Researcher: The target is a DUF1694 domain-containing protein from Bacillaceae.

Target sequence: MSKNIDDYLDRGMKGNPETKPSERREYLTQLRERIIIALTNGQVLNKKVYYPLEDLMKRYPQCHLYLDGELGYQNLSKYVRLAKANKVPFTMVDDKQFSTKIGLVLSNATAIDKENIFVEQEEFLRHLR

Starting minibinder sequence: VSRLGREAFMRVLREAAALYGGIVEPGAIVVWNLDDEQFDAFMRTAERELAKADREQRRLERKNGHN

The two are predicted to dock like this:
């Protein structure tokens, strides 16, 4: 009558690692709940750095930078350098199955559930260096 | 952004992962823990390969009579 409760408890305690595959595809492999900030492809294409990103890297010492590899070195190098300068590891996502409008994600090691992860265009343009 | 430049950059990333202990997975290339010398070498290589790709792209465009 009863199922194997040990298997059920293990799954519940760890969660299902394969859940939400479309979410991971949209957010450059990351779960929405862990995202500190996201920049659109258009925002990453700007030649200047959105400098509040560096403040977030310092605030979240276990963050990780995820970049859309389709944007290329010219557009990504400024953020790769920023991550290196702040000792933030980075991952270049080369997902050819689907496109996303997100070019960059800064992710936390655990869920933080921020209500707003995007940057309005006016705010973005005001904070470039 | 030229297709040749994107391909060159991804090739350099794969080589860096192989040399410095990164991970190449389907859909992702993880690069971390580069020391300053390794990082500088990676960036110089990427810039050099990008410049080569850009010159080749312009050469192909001249061959087609666009200049």
């Amino acid at each position: 009558m009863s199922k194997n409760i040990d298997d059920y408890l293990d799954r519940g305690m760890k969660g299902n690692p394969e859940t939400k595959p479309s979410e991971r595809r949209e957010y450059l492999t990351q779960l929405r709940e862990r995202i500190i900030i996201a920049l659109t492809n258009g925002q990453v294409l700007n030649k200047k750095v959105y400098y509040p990103l560096e403040d977030l890297m310092k605030r979240y010492p276990q963050c990780h930078l995820y970049l859309d590899g389709e944007l290329g070195y010219q557009n990504l190098s400024k953020y790769v350098r920023l991550a290196k300068a702040n000792k933030v590891p980075f991952t270049m996502v080369d997902d050819k199955q689907f496109s996303t409008k997100i070019g960059l994600v800064l992710s936390n090691a655990t869920a933080i559930d921020k209500e707003n992860i995007f940057v309005e265009q006016e705010e973005f343009l005001r904070h470039l260096r | 952004v030229s297709r040749l430049g994107r391909e060159a950059f991804m090739r350099v990333l794969r080589e860096a992962a192989a040399l410095y202990g990164g991970i190449v997975e389907p859909g992702a290339i993880v690069v971390w823990n580069l020391d300053d010398e390794q990082f500088d070498a990676f960036m110089r290589t990427a810039e050099r390969e990008l410049a080569k790709a850009d010159r080749e792209q312009r050469r192909l465009e001249r061959k087609n009579g666009h200049n």

Modeller: All structures and binding effects here are predicted by computation rather than measured.

Researcher: What does Phe39Gln, in the binder's second helix, do?

Modeller: It is predicted to diminish binding. Phe39 lies against the target's Val80, Arg81 and Lys84, whereas the glutamine variant cannot be placed reliably. A smaller, polar side chain probably fails to cover the valine and the hydrocarbon stems of the two basic residues. The starting design remains our reference, the best so far.

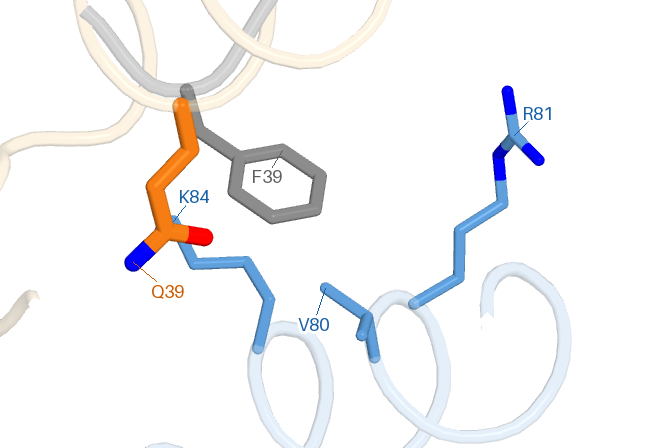
Phe39Gln laid onto the reference pose, with the old side chain gray, the new one orange, and target Val80, Arg81 and Lys84 blue. In every panel, a dashed line is a polar contact in that particular model; the text goes by what most predictions agree on, which may be fewer bonds.

Researcher: What about Val30Thr, in the second strand?

Modeller: The modelled interaction gets much stronger, and this variant becomes the reference. Valine simply rests against the target's Thr91, while threonine, nearly the same shape, offers it a hydrogen bond. That polar match plausibly explains the gain. Elsewhere, binder Leu13 and Phe42 now reach target Phe90, and binder Val1 replaces Phe9 against target Gly72.

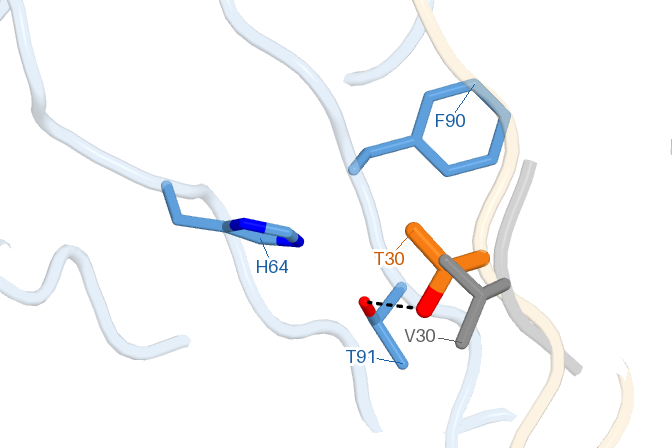
Val30Thr beside target His64, Phe90 and Thr91.

Researcher: And Thr30Tyr at the same position?

Modeller: That scores far below the reference. The ring contacts target Tyr8 and Thr91, but the hydrogen bond to Thr91 disappears. The binder picks up contacts with target Asn4 and Ile5 while its Val1 and Phe42 lose theirs. The site seems to want a hydroxyl close to the backbone, and tyrosine holds its own too far out. Thr30 stays.

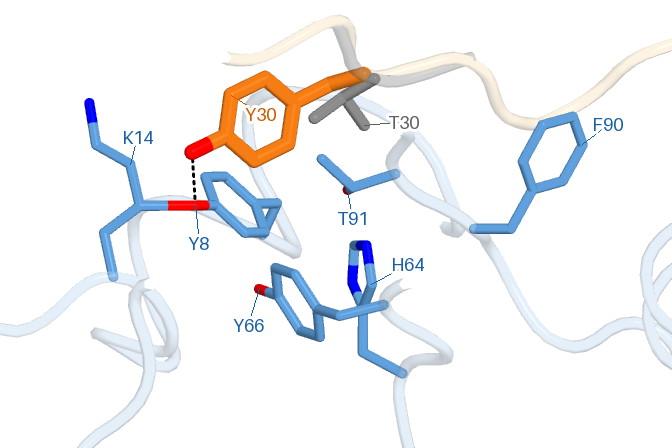
Thr30Tyr, with the old binder laid onto the new pose, among target residues including Tyr8, Phe90 and Thr91.

Researcher: How does Ala28Leu, on the same strand, fare?

Modeller: It is predicted to destabilize the complex, so we keep alanine. Ala28 only grazes target Thr91, Met92 and Val93, while leucine settles against Thr91 and Val93. Binder Phe42 loses its contact with target Phe90, which might offset the added packing, but the contacts give no clear explanation.

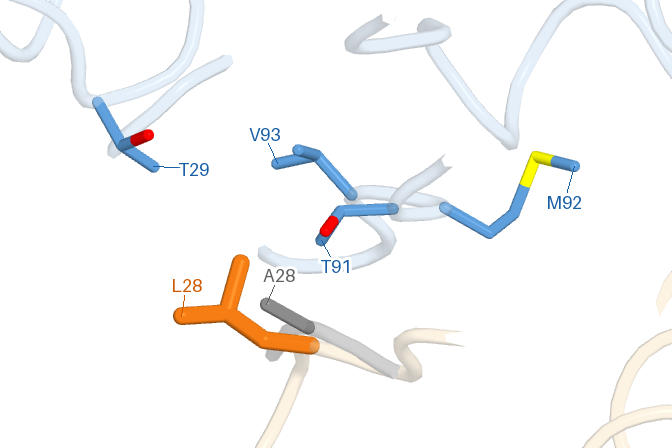
Ala28Leu with target Thr29, Thr91, Met92 and Val93.

Researcher: What happens with Glu47Tyr in the second helix?

Modeller: The design is less likely to bind, by the model. Glu47 lies against target Tyr73, hydrogen bonds to it and forms a salt bridge with target Arg81. Tyrosine lacks the charge for that bridge and finds no lasting contact of its own. Losing these interactions with nothing in return is the likely cost, and the reference keeps Glu47.

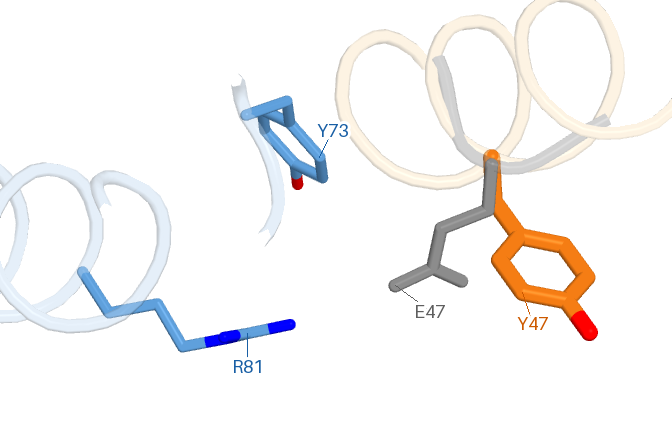
Glu47Tyr near target Tyr73 and Arg81.

Researcher: Back on the second strand, what does Val31Glu do?

Modeller: It is predicted to diminish binding sharply. Val31 makes a backbone hydrogen bond with target Phe90 and also nestles against that residue. With glutamate, the model finds no dependable arrangement of the complex. Burying a carboxylate beside a phenyl ring would strip away its water without supplying a partner, which could disrupt the strand pairing too. The mutation is dropped.

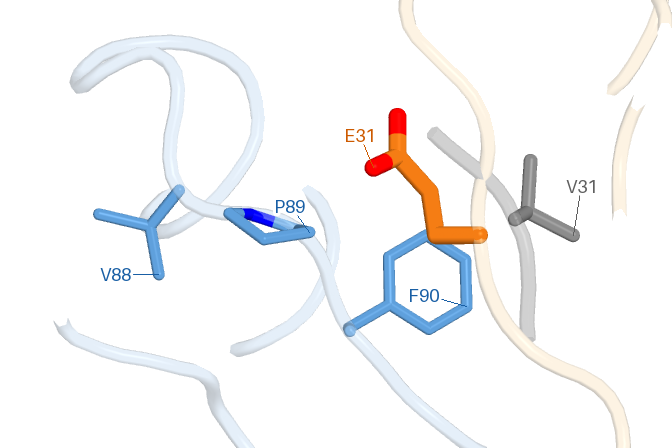
Val31Glu alongside target Val88, Pro89 and Phe90.

Researcher: How about Met43Lys/Ala46Leu, both in the second helix?

Modeller: The modelled interaction gets much weaker, and neither is kept. Met43 sits against target Tyr73 and Arg81, but lysine hardly reaches Tyr73. Position 46 touches Tyr73 as either alanine or leucine, while binder Glu47 loses its hold on both Tyr73 and Arg81. Lysine may be repelled by Arg81, or the larger leucine may push the helix away; this step cannot separate the two.

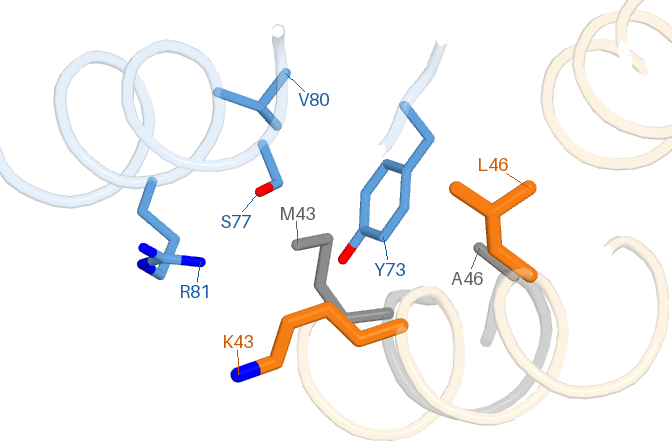
Met43Lys/Ala46Leu with target Tyr73, Ser77, Val80 and Arg81.

Researcher: And Phe39Glu/Met43Trp, in that same helix?

Modeller: This pair scores far below the reference and is set aside. The original residues together cover target Tyr73, Val80, Arg81 and Lys84, while the variant has no trustworthy docked position. An acid might look attractive near arginine and lysine, but it removes a broad nonpolar surface, as glutamine does at position 39. Tryptophan may also be too bulky, so either mutation could contribute.

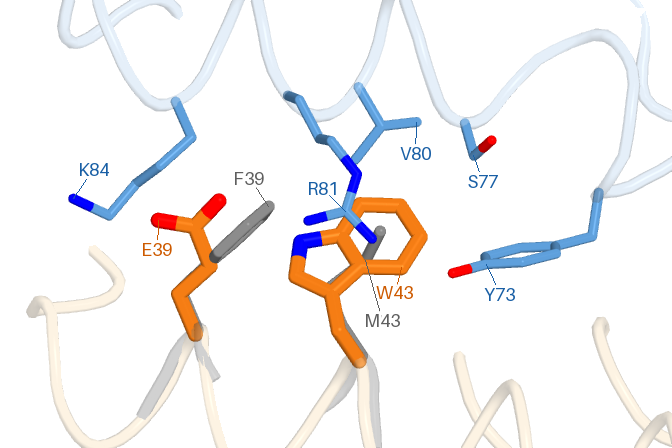
Phe39Glu/Met43Trp laid onto the reference pose, with target Tyr73, Ser77, Val80, Arg81 and Lys84.

Researcher: What comes of Ile29Val, in the second strand?

Modeller: It is predicted to boost binding and joins Thr30 in the reference. Both residues make the same backbone hydrogen bond with target Met92, so the contacts do not explain the gain. Valine keeps the branching that suits a strand and is one carbon smaller, which may let the strand sit more comfortably.

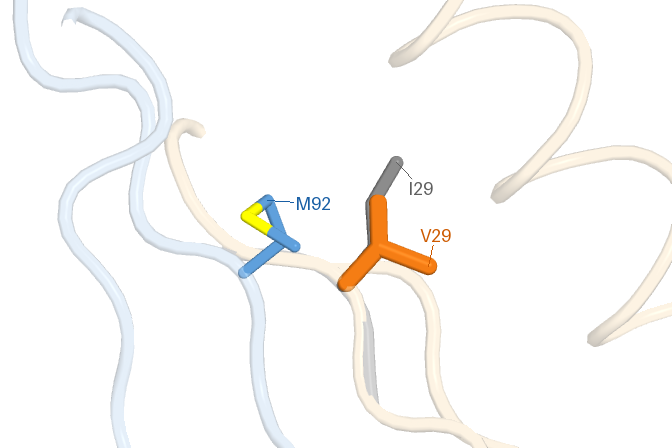
Ile29Val next to target Met92.

Researcher: Two residues along, what does Val31Leu do?

Modeller: The modelled interaction gets stronger, so Leu31 is carried forward. Like valine, it pairs with the backbone of target Phe90 and leans against that residue. Its longer reach may give a snugger fit with the ring. Taken with the glutamate result, this suggests a site that needs a nonpolar side chain.

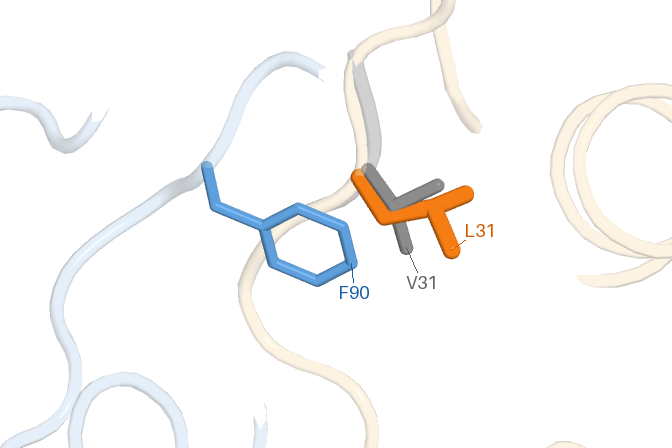
Val31Leu beside target Phe90.

Researcher: What about Leu31Phe/Phe42Ser, spanning that strand and the second helix?

Modeller: Together they are predicted to destabilize the complex severely. Phe31 keeps the backbone bond and packing with target Phe90, but Ser42 gives up the contact that Phe42 makes there. The binder shifts: its Phe39 reaches Phe90 and its Asp40 pairs with target Lys84, while its Val1, Phe9 and Leu13 part from target Gly72, Met92 and Phe90, respectively. Crowding at 31, a cavity at 42, or both could be responsible. The reference stands.

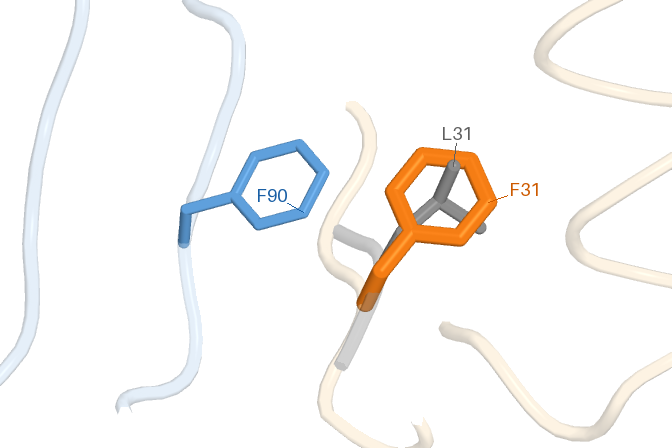
Leu31Phe and target Phe90, with the old binder laid onto the new pose.

Researcher: How does Arg6Ala/Leu34Gln, in the first helix and a loop, turn out?

Modeller: By the model, this design is far less likely to bind, and we keep neither mutation. Arg6 lies along target Glu70 and forms a salt bridge with it; alanine does neither. Position 34 only brushes target Lys84 before and after, and binder Asn33 gains a contact with target Lys87. The lost charge pair is the obvious suspect, though replacing Leu34 could also unsettle the binder's own packing.

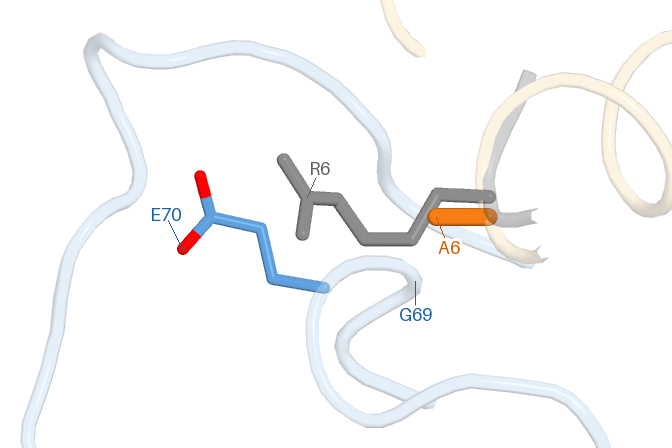
Arg6Ala near target Gly69 and Glu70.

Researcher: What is the effect of Phe39Pro in the second helix?

Modeller: The modelled interaction gets much weaker. The ring that covers target Val80, Arg81 and Lys84 is gone, and the binder's placement becomes uncertain. Proline also lacks the backbone NH used in helical hydrogen bonding, so it may distort the helix as well. Phe39 is retained.

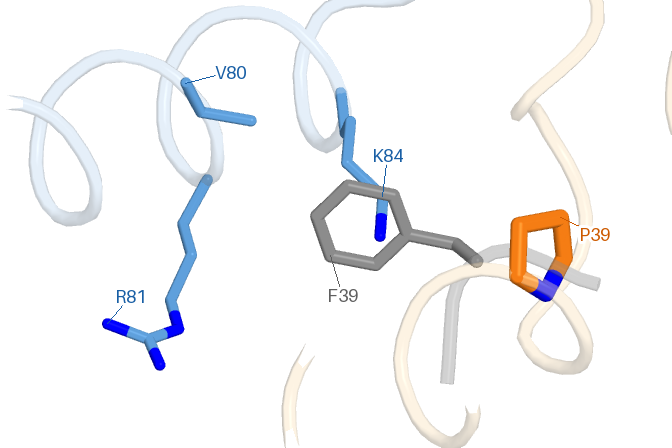
Phe39Pro with target Val80, Arg81 and Lys84.

Researcher: And Leu13Tyr in the first helix?

Modeller: It scores below the reference, so leucine stays. Tyrosine preserves leucine's contacts with target Phe90 and Met92 and even adds a hydrogen bond to the Phe90 backbone. The contacts alone therefore do not account for the loss. Perhaps fitting a larger ring and burying its hydroxyl costs more than the bond returns.

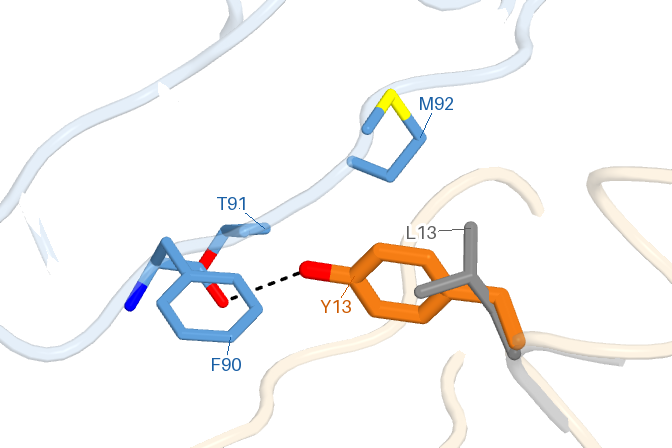
Leu13Tyr beside target Phe90, Thr91 and Met92.

Researcher: What does Val1Ser/Leu50Val do, at the N-terminus and in the second helix?

Modeller: The pair is predicted to stabilize the complex, and both enter the reference. Where Val1 rests on target Gly72, Ser1 hydrogen bonds to the backbone of target Leu71. Val50 keeps leucine's contact with target Tyr73. Binder Met43 gains target Val80, while binder Glu47 loses its hydrogen bond to Tyr73 and its salt bridge to Arg81, so those bonds appear dispensable here. A small polar residue may suit the exposed terminus, but neither mutation can be credited alone.

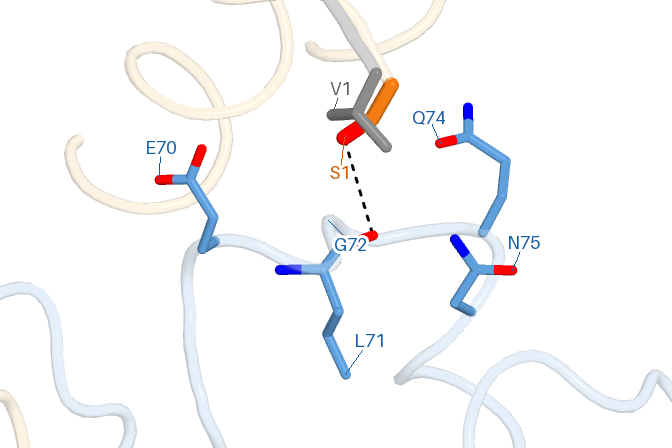
Val1Ser among target Glu70, Leu71, Gly72, Gln74 and Asn75.

Researcher: How about Asp36Glu, early in the second helix?

Modeller: Predicted binding is essentially unchanged. Either acid forms a salt bridge with target Lys84, whose flexible side chain can presumably accommodate the difference in length. With no clear gain, the reference keeps Asp36.

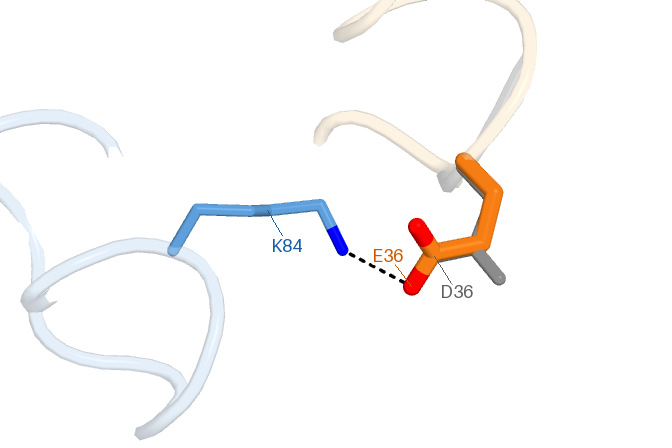
Asp36Glu next to target Lys84.

Researcher: What happens with Trp32Arg, in the loop after the second strand?

Modeller: It scores about level with the reference, and Trp32 stays. Both side chains lie against target Pro89. Arginine's long stem and flat tip can probably stand in for the indole, which suggests that this contact does not require an aromatic ring.

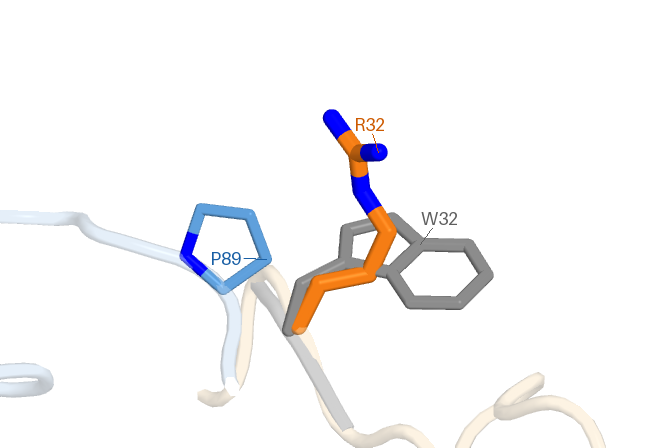
Trp32Arg beside target Pro89.

Researcher: And Leu13Ile/Phe42Met, in the first and second helices?

Modeller: The modelled interaction stays about as strong, so the reference is unchanged. Ile13 keeps target Met92 but loses Phe90, and Met42 only skims Phe90 where phenylalanine makes firm contact. Binder Ser1 loses its bond to target Leu71, and binder Met43 leaves target Tyr73. In exchange, binder Phe9 reaches target Leu76 and binder Arg14 forms a salt bridge with target Asp94. These gains and losses may roughly cancel.

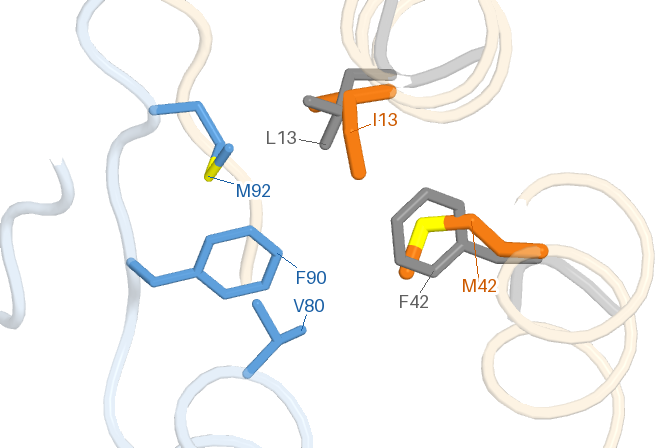
Leu13Ile/Phe42Met with target Val80, Phe90 and Met92.

Researcher: How do the designs compare overall?

Modeller: The best carries Val1Ser/Ile29Val/Val30Thr/Val31Leu/Leu50Val. It scores far above the starting design, and its interface is predicted with confidence.

Its sequence: SSRLGREAFMRVLREAAALYGGIVEPGAVTLWNLDDEQFDAFMRTAEREVAKADREQRRLERKNGHN

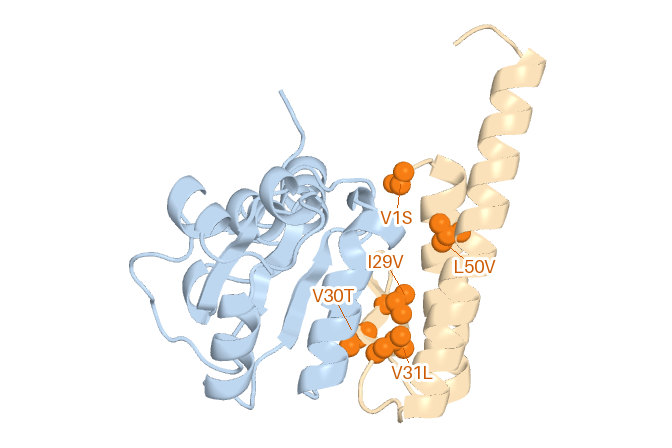
The whole final complex, with the target pale blue, the binder pale orange, and side chains that differ from the start as orange spheres.

Researcher: What does this target want from a binder?

Modeller: The predictions favor a paired strand, with the backbones of binder Gly27, Val29 and Leu31 bonded to target Asp94, Met92 and Phe90. Modest side chains do best along it: alanine over leucine at 28, valine over isoleucine at 29, and threonine at 30 to hydrogen bond with target Thr91. At 31, leucine is preferred to valine.

Around that strand, they favor nonpolar cover. Binder Phe9, Met10, Leu13 and Phe42 surround target Phe90 and Met92, while binder Phe39 and Met43 cover the target helix around Val80 and Arg81. Binder Ala46, Glu47 and Val50 meet target Tyr73. The favored design also has polar partners at the edges: Arg6 for target Glu70, either acid at 36 for target Lys84, and Ser1 for the target's Leu71 backbone, though the evidence for positions 1 and 6 comes from paired mutations. Position 32 accepts tryptophan or arginine.

The predictions argue against an acid at binder position 31, glutamine or proline at 39, and tyrosine at 13, 30 or 47. The combinations Met43Lys/Ala46Leu, Phe39Glu/Met43Trp, Leu31Phe/Phe42Ser and Arg6Ala/Leu34Gln are also best avoided. Bulk that adds a contact can still lower predicted binding, so the favored side chain is one that matches its site in both size and polarity.